A phenylalanine on a surface loop, with a lysine beside it and a glutamate on a nearby helix, marks the site studied here. The target is a DUF427 domain-containing protein from Hyphomicrobiales, and the binder is a nanobody. All structures and binding effects described here are computed predictions, with nothing measured.

Target sequence: MVTATYSVSGPAPGFVSHPEHEVDIKLFRGTVTVTADGVQIASSKFAVLVRETNHSPVYYLPLEDVNAKVLRDSSHISRCPFKGKARYWNVKIGNHEIDNALWGYEMPYDEVLELAGLVAFYESKVEITATPST

Starting nanobody: QVQLQESGGGLVQAGGSLRLSCAASGTSISIYPVGWYRQAPGKERELVAGITTSGVTVYADSVKSRFTISRDNAKNTVYLQMNSLKPEDTAVYYCAAYPPGDTDTDYWGQGTQVTVSS

This is the structural model for those sequences.
Amino acid sequence: MVTATYSVSGPAPGFVSHPEHEVDIKLFRGTVTVTADGVQIASSKFAVLVRETNHSPVYYLPLEDVNAKVLRDSSHISRCPFKGKARYWNVKIGNHEIDNALWGYEMPYDEVLELAGLVAFYESKVEITATPST
Amino acid sequence: QVQLQESGGGLVQAGGSLRLSCAASGTSISIYPVGWYRQAPGKERELVAGITTSGVTVYADSVKSRFTISRDNAKNTVYLQMNSLKPEDTAVYYCAAYPPGDTDTDYWGQGTQVTVSS
């Protein structure tokens, strides 16, 4: 019954030309932690696992579960025809800065509004550990 | 001393609605992420909805579009609005609050029974 009442981005245009494309978002039952340079930078019990056509599964977690002290703004952006405009952050630990380590969709399209306020990390740039709840 | 108290459970017919409340005392609920969990007889406790301090929400697939979690910091309370209830929603519902920086020390309520008749 209750859904988001609006989205400023509107419906995703990609589904017009690719109606077979799927974006599946499911709550992960457990804790997801993110470590960079041996330092834990995020831990969340509210992570979701996103499975998308022709993509490996990706964990998303609330931005507020990321240690804000290591986040740096990035000017990089990208656009996904199914999810919307992604913004990016760098992660800085000491003197080491990891470029574009994470991204998020601040105004996702209607079909993936659940991603609003969530972020995902590149597993090639950080260590991501998913521990199922016991 | 922090305490969470659930209320609003009861017996309801399928298709009906209930609103659960999780009232906090001894702390401000505004500083914690909060989860609603449920446990049916013979099943493991499962997270059904969560809300962060900034208002980001997550839902289990089985309750999406039917349940809504919300918080009212002025009333020090987190709610679970449960619509289009099904017999499969029958369970004891618990709220939990997660202190920052301590993954081993969560606050839990005593639980409130929800029974959905067919």

Residues are numbered sequentially along each chain, without an antibody numbering scheme. At the start, the binder's P33, L47, V58 and Y98 gather around that phenylalanine, the target's F46. The binder's T52, T53 and S54, in CDR2, hydrogen-bond to the target's E64. Each step makes substitutions in the parent, the best design so far.

## Step 1: G35W and T53Y

Is predicted binding impaired by G35W with T53Y?

Result: Yes, severely, and the parent stays. G35 in CDR1 only grazes the target's F46, while T53 in CDR2 hydrogen-bonds to the target's E64. The variant has no reliable pose. Tryptophan may crowd F46, or tyrosine may be too long to keep threonine's bonds.

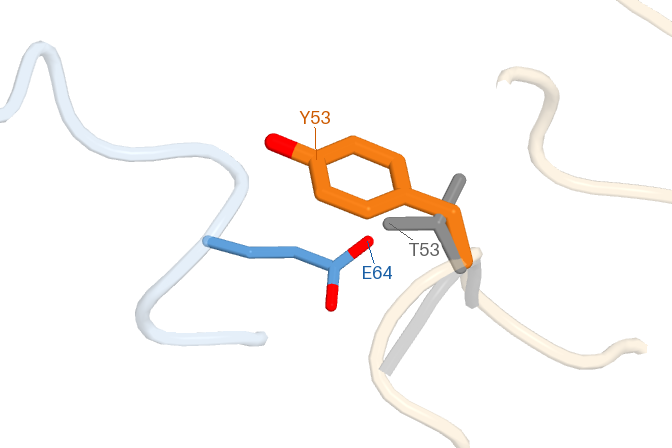
T53Y near target E64, overlaid on the parent's pose, with the old side chain gray, the new one orange and target residues blue. Each close-up shows one of several predicted models, with close polar atoms joined by dashes; only those that persist from model to model count as bonds in the text.

## Step 2: V58Y and Y98M

What do V58Y and Y98M do to predicted affinity?

Result: They lower it sharply, and neither is kept. V58 in CDR2 rests against the target's L27 and F46, and Y98 in CDR3 against its K45 and F46. With both changed, the model finds no convincing placement. Added bulk on one side of F46 and a lost ring on the other could each be responsible.

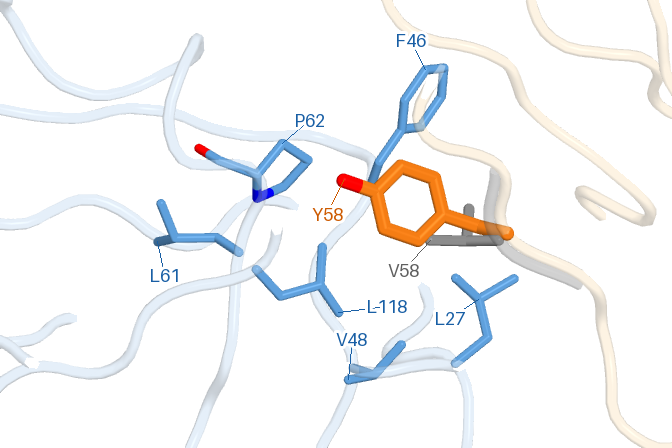
V58Y overlaid on the parent's pose, with target residues including L27, F46 and V48.

## Step 3: G50W and V58Y

Is the variant with G50W and V58Y expected to hold the target as well as the parent?

Result: No, it is predicted to hold far less well. G50 in CDR2 lightly brushes the target's F46, close to where V58 sits. The new pose is uncertain, plausibly because two large rings cannot fit the space that glycine and valine leave.

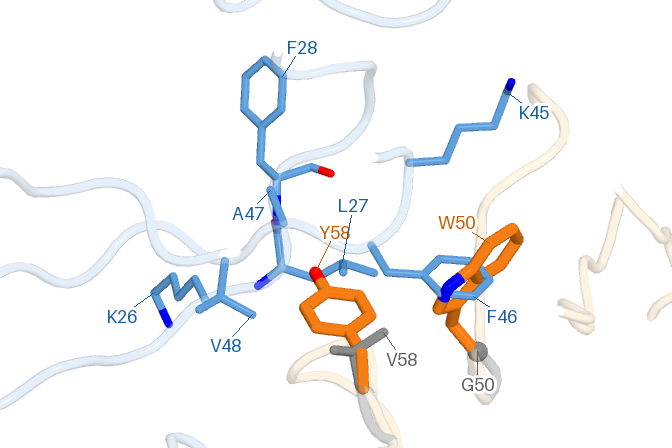
G50W and V58Y overlaid on the parent's pose, with target residues including L27, K45 and F46.

## Step 4: S54H and T103D

Would S54H with T103D leave predicted binding unaffected?

Result: No, it drops steeply. S54 in CDR2 hydrogen-bonds to the target's E64, and T103 in CDR3 just reaches the target's K45. Aspartate might seem a natural partner for that lysine, but no dependable pose emerges to show a salt bridge or reveal which substitution does the harm.

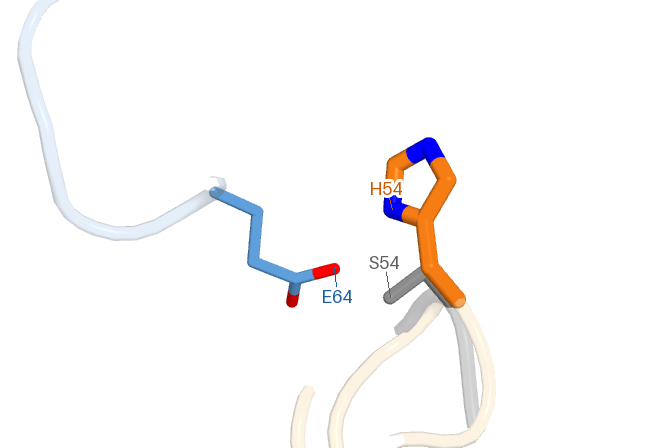
S54H beside target E64.

## Step 5: G35L and Y59F

Are G35L and Y59F worth making?

Result: Probably not, since a large fall in binding is predicted. In the parent, G35 has only a glancing contact with the target's F46, as does Y59 in CDR2 with its L27. The substitutions add a greasy branch and remove a hydroxyl, and the variant cannot be placed with confidence. A light contact need not mean spare room.

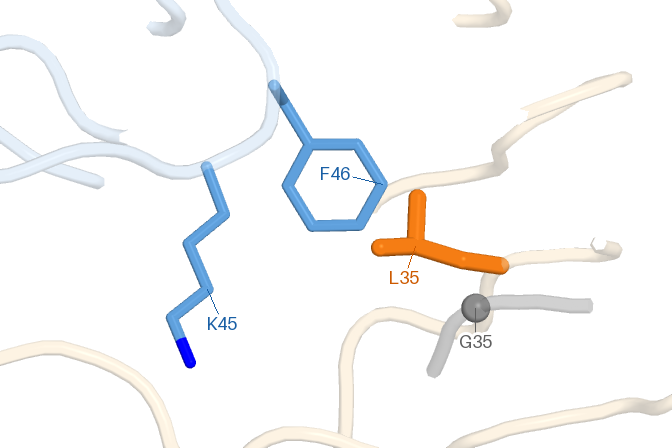
G35L with target K45 and F46.

## Step 6: G35T and T103Y

Is a colleague right to expect poorer binding from G35T with T103Y?

Result: Yes, predicted binding is much poorer. Both substitutions enlarge binder residues that scarcely meet the target, G35 at F46 and T103 at K45. No trustworthy pose results, so crowding at either position is only a possibility.

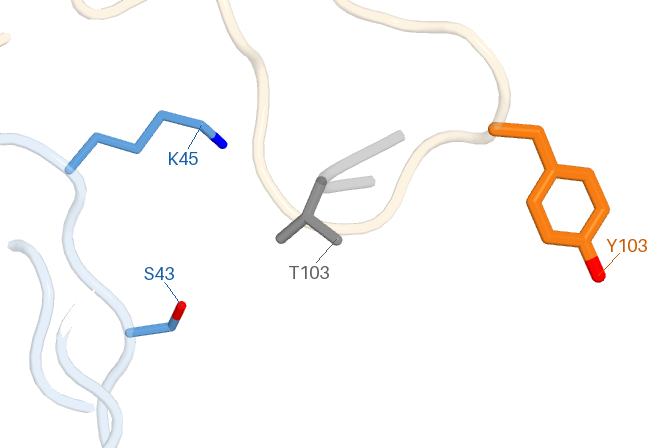
T103Y overlaid on the parent's pose, with target S43 and K45.

## Step 7: G35S and Y59F

Do G35S and Y59F impair modelled binding?

Result: Yes, badly. Even with a side chain as small as serine near the target's F46, the pose is unresolved. Four replacements for the binder's G35 have now fared poorly, suggesting that glycine suits this spot. Each has a companion substitution, however, and here the hydroxyl lost near the target's L27 could also matter.

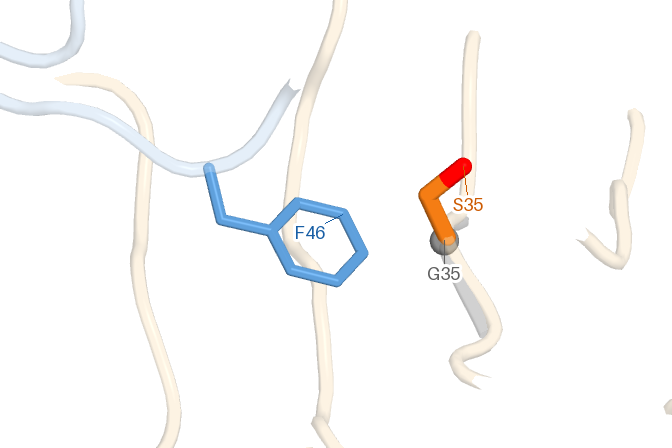
G35S beside target F46.

## Step 8: G50Y and S54T

What happens to computed affinity with G50Y and S54T?

Result: It falls a long way. Threonine keeps the hydroxyl that S54 offers the target's E64, whereas tyrosine puts a whole ring where G50 skims the target's F46. Crowding at position 50 seems the likelier cause, though no pose is firm enough to confirm it.

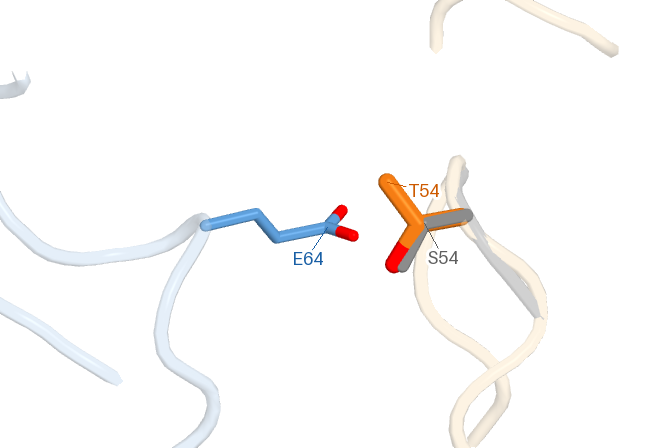
S54T overlaid on the parent's pose, beside target E64.

## Step 9: V56I and P99D

Does the variant with V56I and P99D hold on as well as the parent in the model?

Result: No, it is predicted to hold less well. I56 in CDR2 lies against the target's G117 just as valine does, and position 99 in CDR3 makes no lasting contact as proline or aspartate. The contacts do not explain the loss.

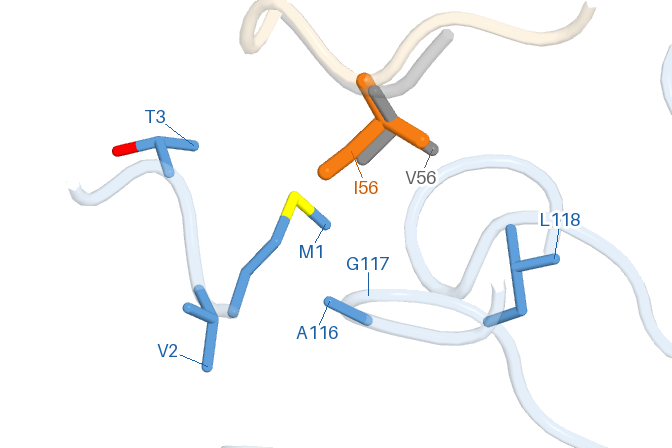
V56I with target residues including A116, G117 and L118.

## Step 10: V56I and V58T

Is it true that V56I with V58T leaves predicted binding unchanged?

Result: No, it drops greatly, and the pose becomes unreliable. Isoleucine at 56 can keep its contact with the target's G117, as step 9 shows, so suspicion leans toward V58T. Threonine has valine's shape but brings a hydroxyl to the target's nonpolar L27 and F46, where it may lack a partner.

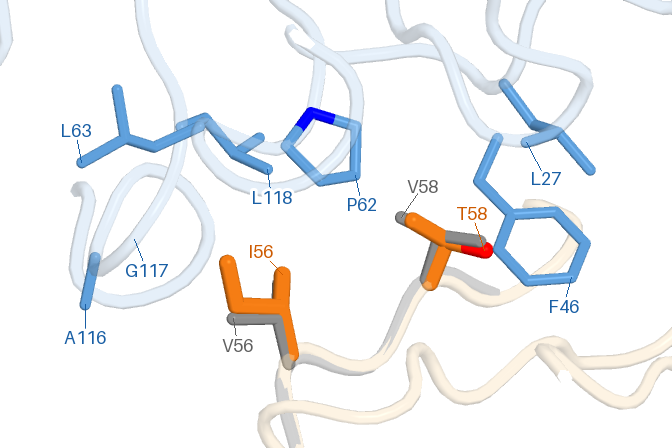
V56I and V58T overlaid on the parent's pose, with target residues including L27, F46 and G117.

## Step 11: G50V and V58I

Would G50V with V58I be worthwhile?

Result: Probably not, as predicted binding falls heavily. V50 now presses on the target's F46, and I58 keeps F46 but loses the target's L27. The binder's Y98 also leaves the target's K45, although the binder's E46 gains a salt bridge to the target's R29. Extra bulk around F46 may be displacing other contacts.

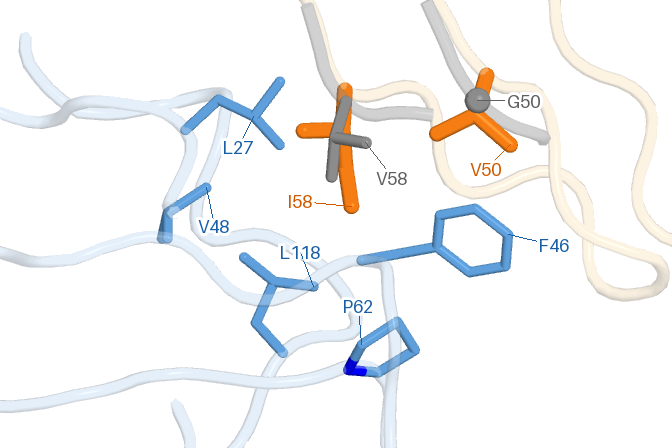
G50V and V58I with target residues including L27, F46 and V48.

## Step 12: S54R and D106E

A colleague expects S54R with D106E to bind more poorly than the parent. Does the model agree?

Result: No, it predicts stronger binding, and this variant becomes the parent. R54 gives up serine's side-chain hydrogen bond to the target's E64, but keeps the backbone bond and lies against that glutamate. In CDR3, D106 hardly reaches the target's K45, while the longer E106 forms a salt bridge with it.

The binder's E46 also pairs with the target's R29. The binder's V56 and K64 lose their packing against the target's G117 and E114, respectively. Better charge pairing plausibly outweighs these losses, but neither substitution can take the credit alone.

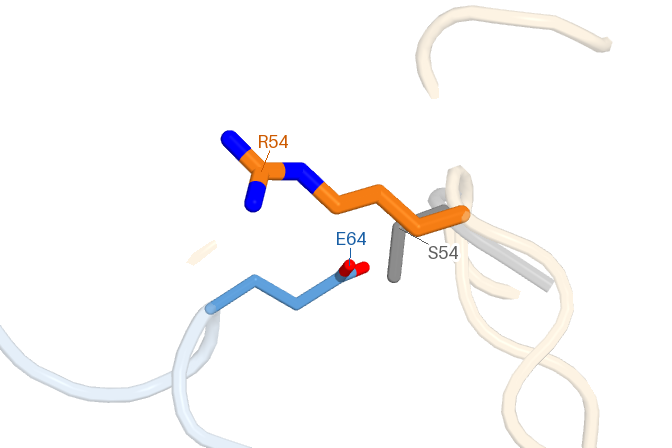
S54R beside target E64.

## Step 13: V34S and Y59F

Is computed binding impaired by V34S with Y59F?

Result: Yes, greatly, so the step 12 parent stays. Position 34 in CDR1 still only grazes the target's F46, and position 59 its L27. The binder's K64 regains packing with the target's E114, while the binder's E44 loses the target's T134. These small shifts hardly explain the fall. Serine may weaken the nanobody's core, though Y59F also appears in two earlier losses.

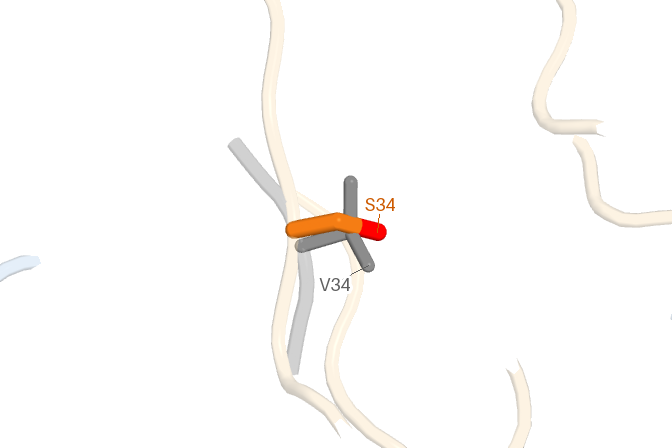
V34S, with no target residue close enough to draw.

## Step 14: P99I and T105N

What do P99I and T105N do to modelled affinity?

Result: They raise it, and both are carried forward. Neither CDR3 position holds a steady target contact before or after, but their neighbors gain some. The binder's Y98 and the backbone of its G101 hydrogen-bond to the target's D65, and its T103 settles against the target's T31. The pair probably reshapes the loop. Removing proline is no guarantee, since the variant with P99D lost ground.

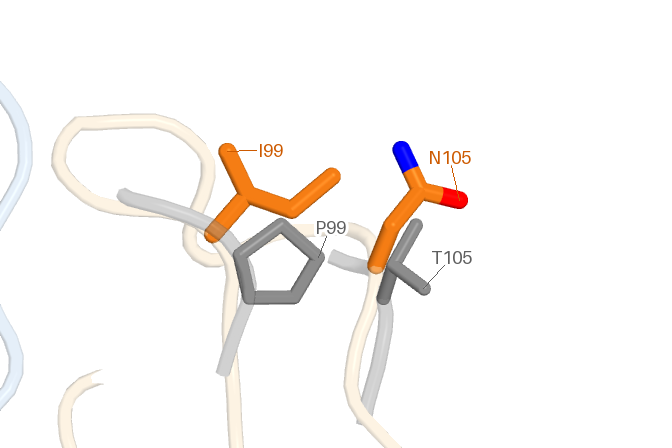
P99I and T105N, with no target residue close enough to draw.

## Step 15: P33S and G55L

Is the variant with P33S and G55L expected to hold on as well as the parent?

Result: Yes, and the prediction is better still, making this the new parent. S33 in CDR1 keeps proline's contact with the target's F46, and position 55 in CDR2 remains without a steady partner. The binder's V56 returns to the target's G117, and its P100 now rests on the target's E64. The benefit again looks indirect, perhaps through adjusted loop shapes.

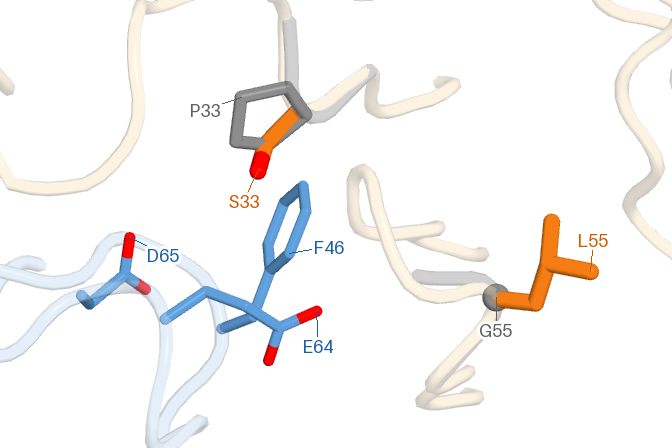
P33S and G55L with target F46, E64 and D65.

## Step 16: G50V and R54Y

Would G50V with R54Y leave computed binding as it is?

Result: No, it drops, and neither is kept. Y54 preserves arginine's backbone bond and packing with the target's E64, though without the positive charge. V50 gains contact with the target's F46, but the binder's S33 loses F46 and its V58 loses both F46 and L27. As in step 11, filling position 50 seems to cost neighboring contacts.

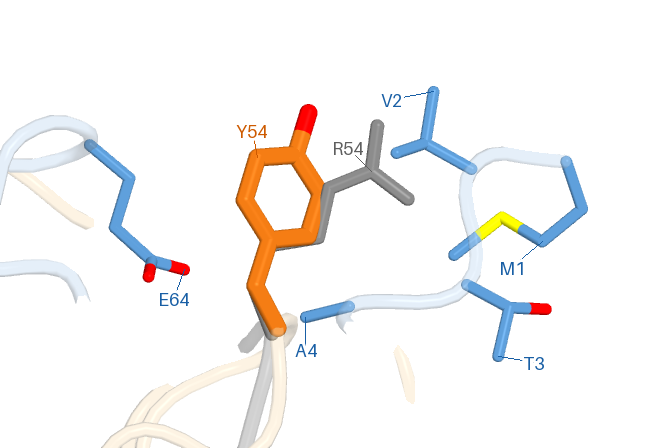
R54Y with target residues including T3 and E64.

## Step 17: S33D and T103G

Are S33D and T103G worth adopting?

Result: Probably not, because a large loss of binding is predicted. D33 still meets the target's F46 but brings a negative charge close to the target's D65. T103 in the parent touches the target's T31, S43, S44 and K45 and hydrogen-bonds to S43, whereas glycine merely brushes S43. The binder's Y98 also loses D65, and its P100 loses E64. Repulsion and lost packing may both contribute.

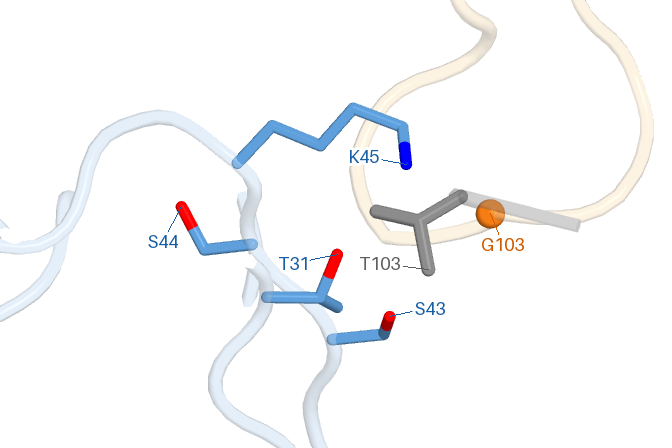
T103G with target T31, S43, S44 and K45.

## What the predictions favor

The best design is the one from step 15, carrying P33S, S54R, G55L, P99I, T105N and D106E. It has a confidently modelled interface and is predicted to bind far better than the starting nanobody.

Final nanobody: QVQLQESGGGLVQAGGSLRLSCAASGTSISIYSVGWYRQAPGKERELVAGITTRLVTVYADSVKSRFTISRDNAKNTVYLQMNSLKPEDTAVYYCAAYIPGDTDNEYWGQGTQVTVSS

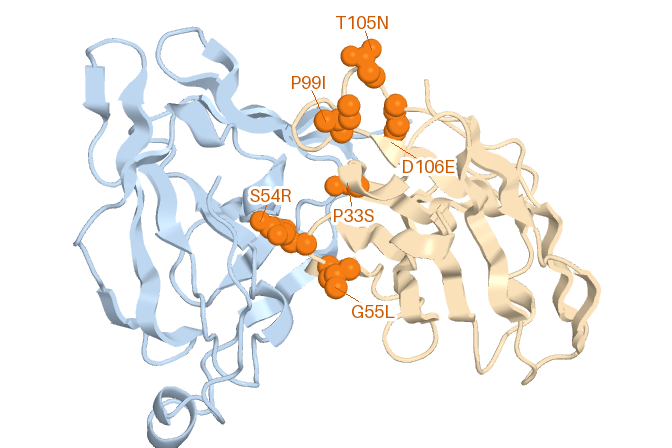
The final complex, with the target pale blue, the binder pale orange and side chains that differ from the start as orange spheres.

The predictions favor a close, uncrowded fit around the target's F46 and L27. On the binder, that means nonpolar L47 and V58, aromatic Y98, a small uncharged residue at 33, and glycine at 35 and 50.

Around this center they favor polar partners. The binder's T52 hydroxyl and R54 backbone bond to the target's E64, its Y98 and G101 backbone to D65, and its T103 hydroxyl to S43. Three salt bridges join binder to target: E106 to K45, D61 to K26 and K64 to E114. Loop positions 55, 99 and 105 may help by positioning their neighbors.

The designs to avoid are those that add bulk around the target's F46, replace the binder's V58 or T103, drop the hydroxyl of its Y59, or put an acid near the target's D65. Because every substitution comes in a pair, these preferences remain inferences about any single position.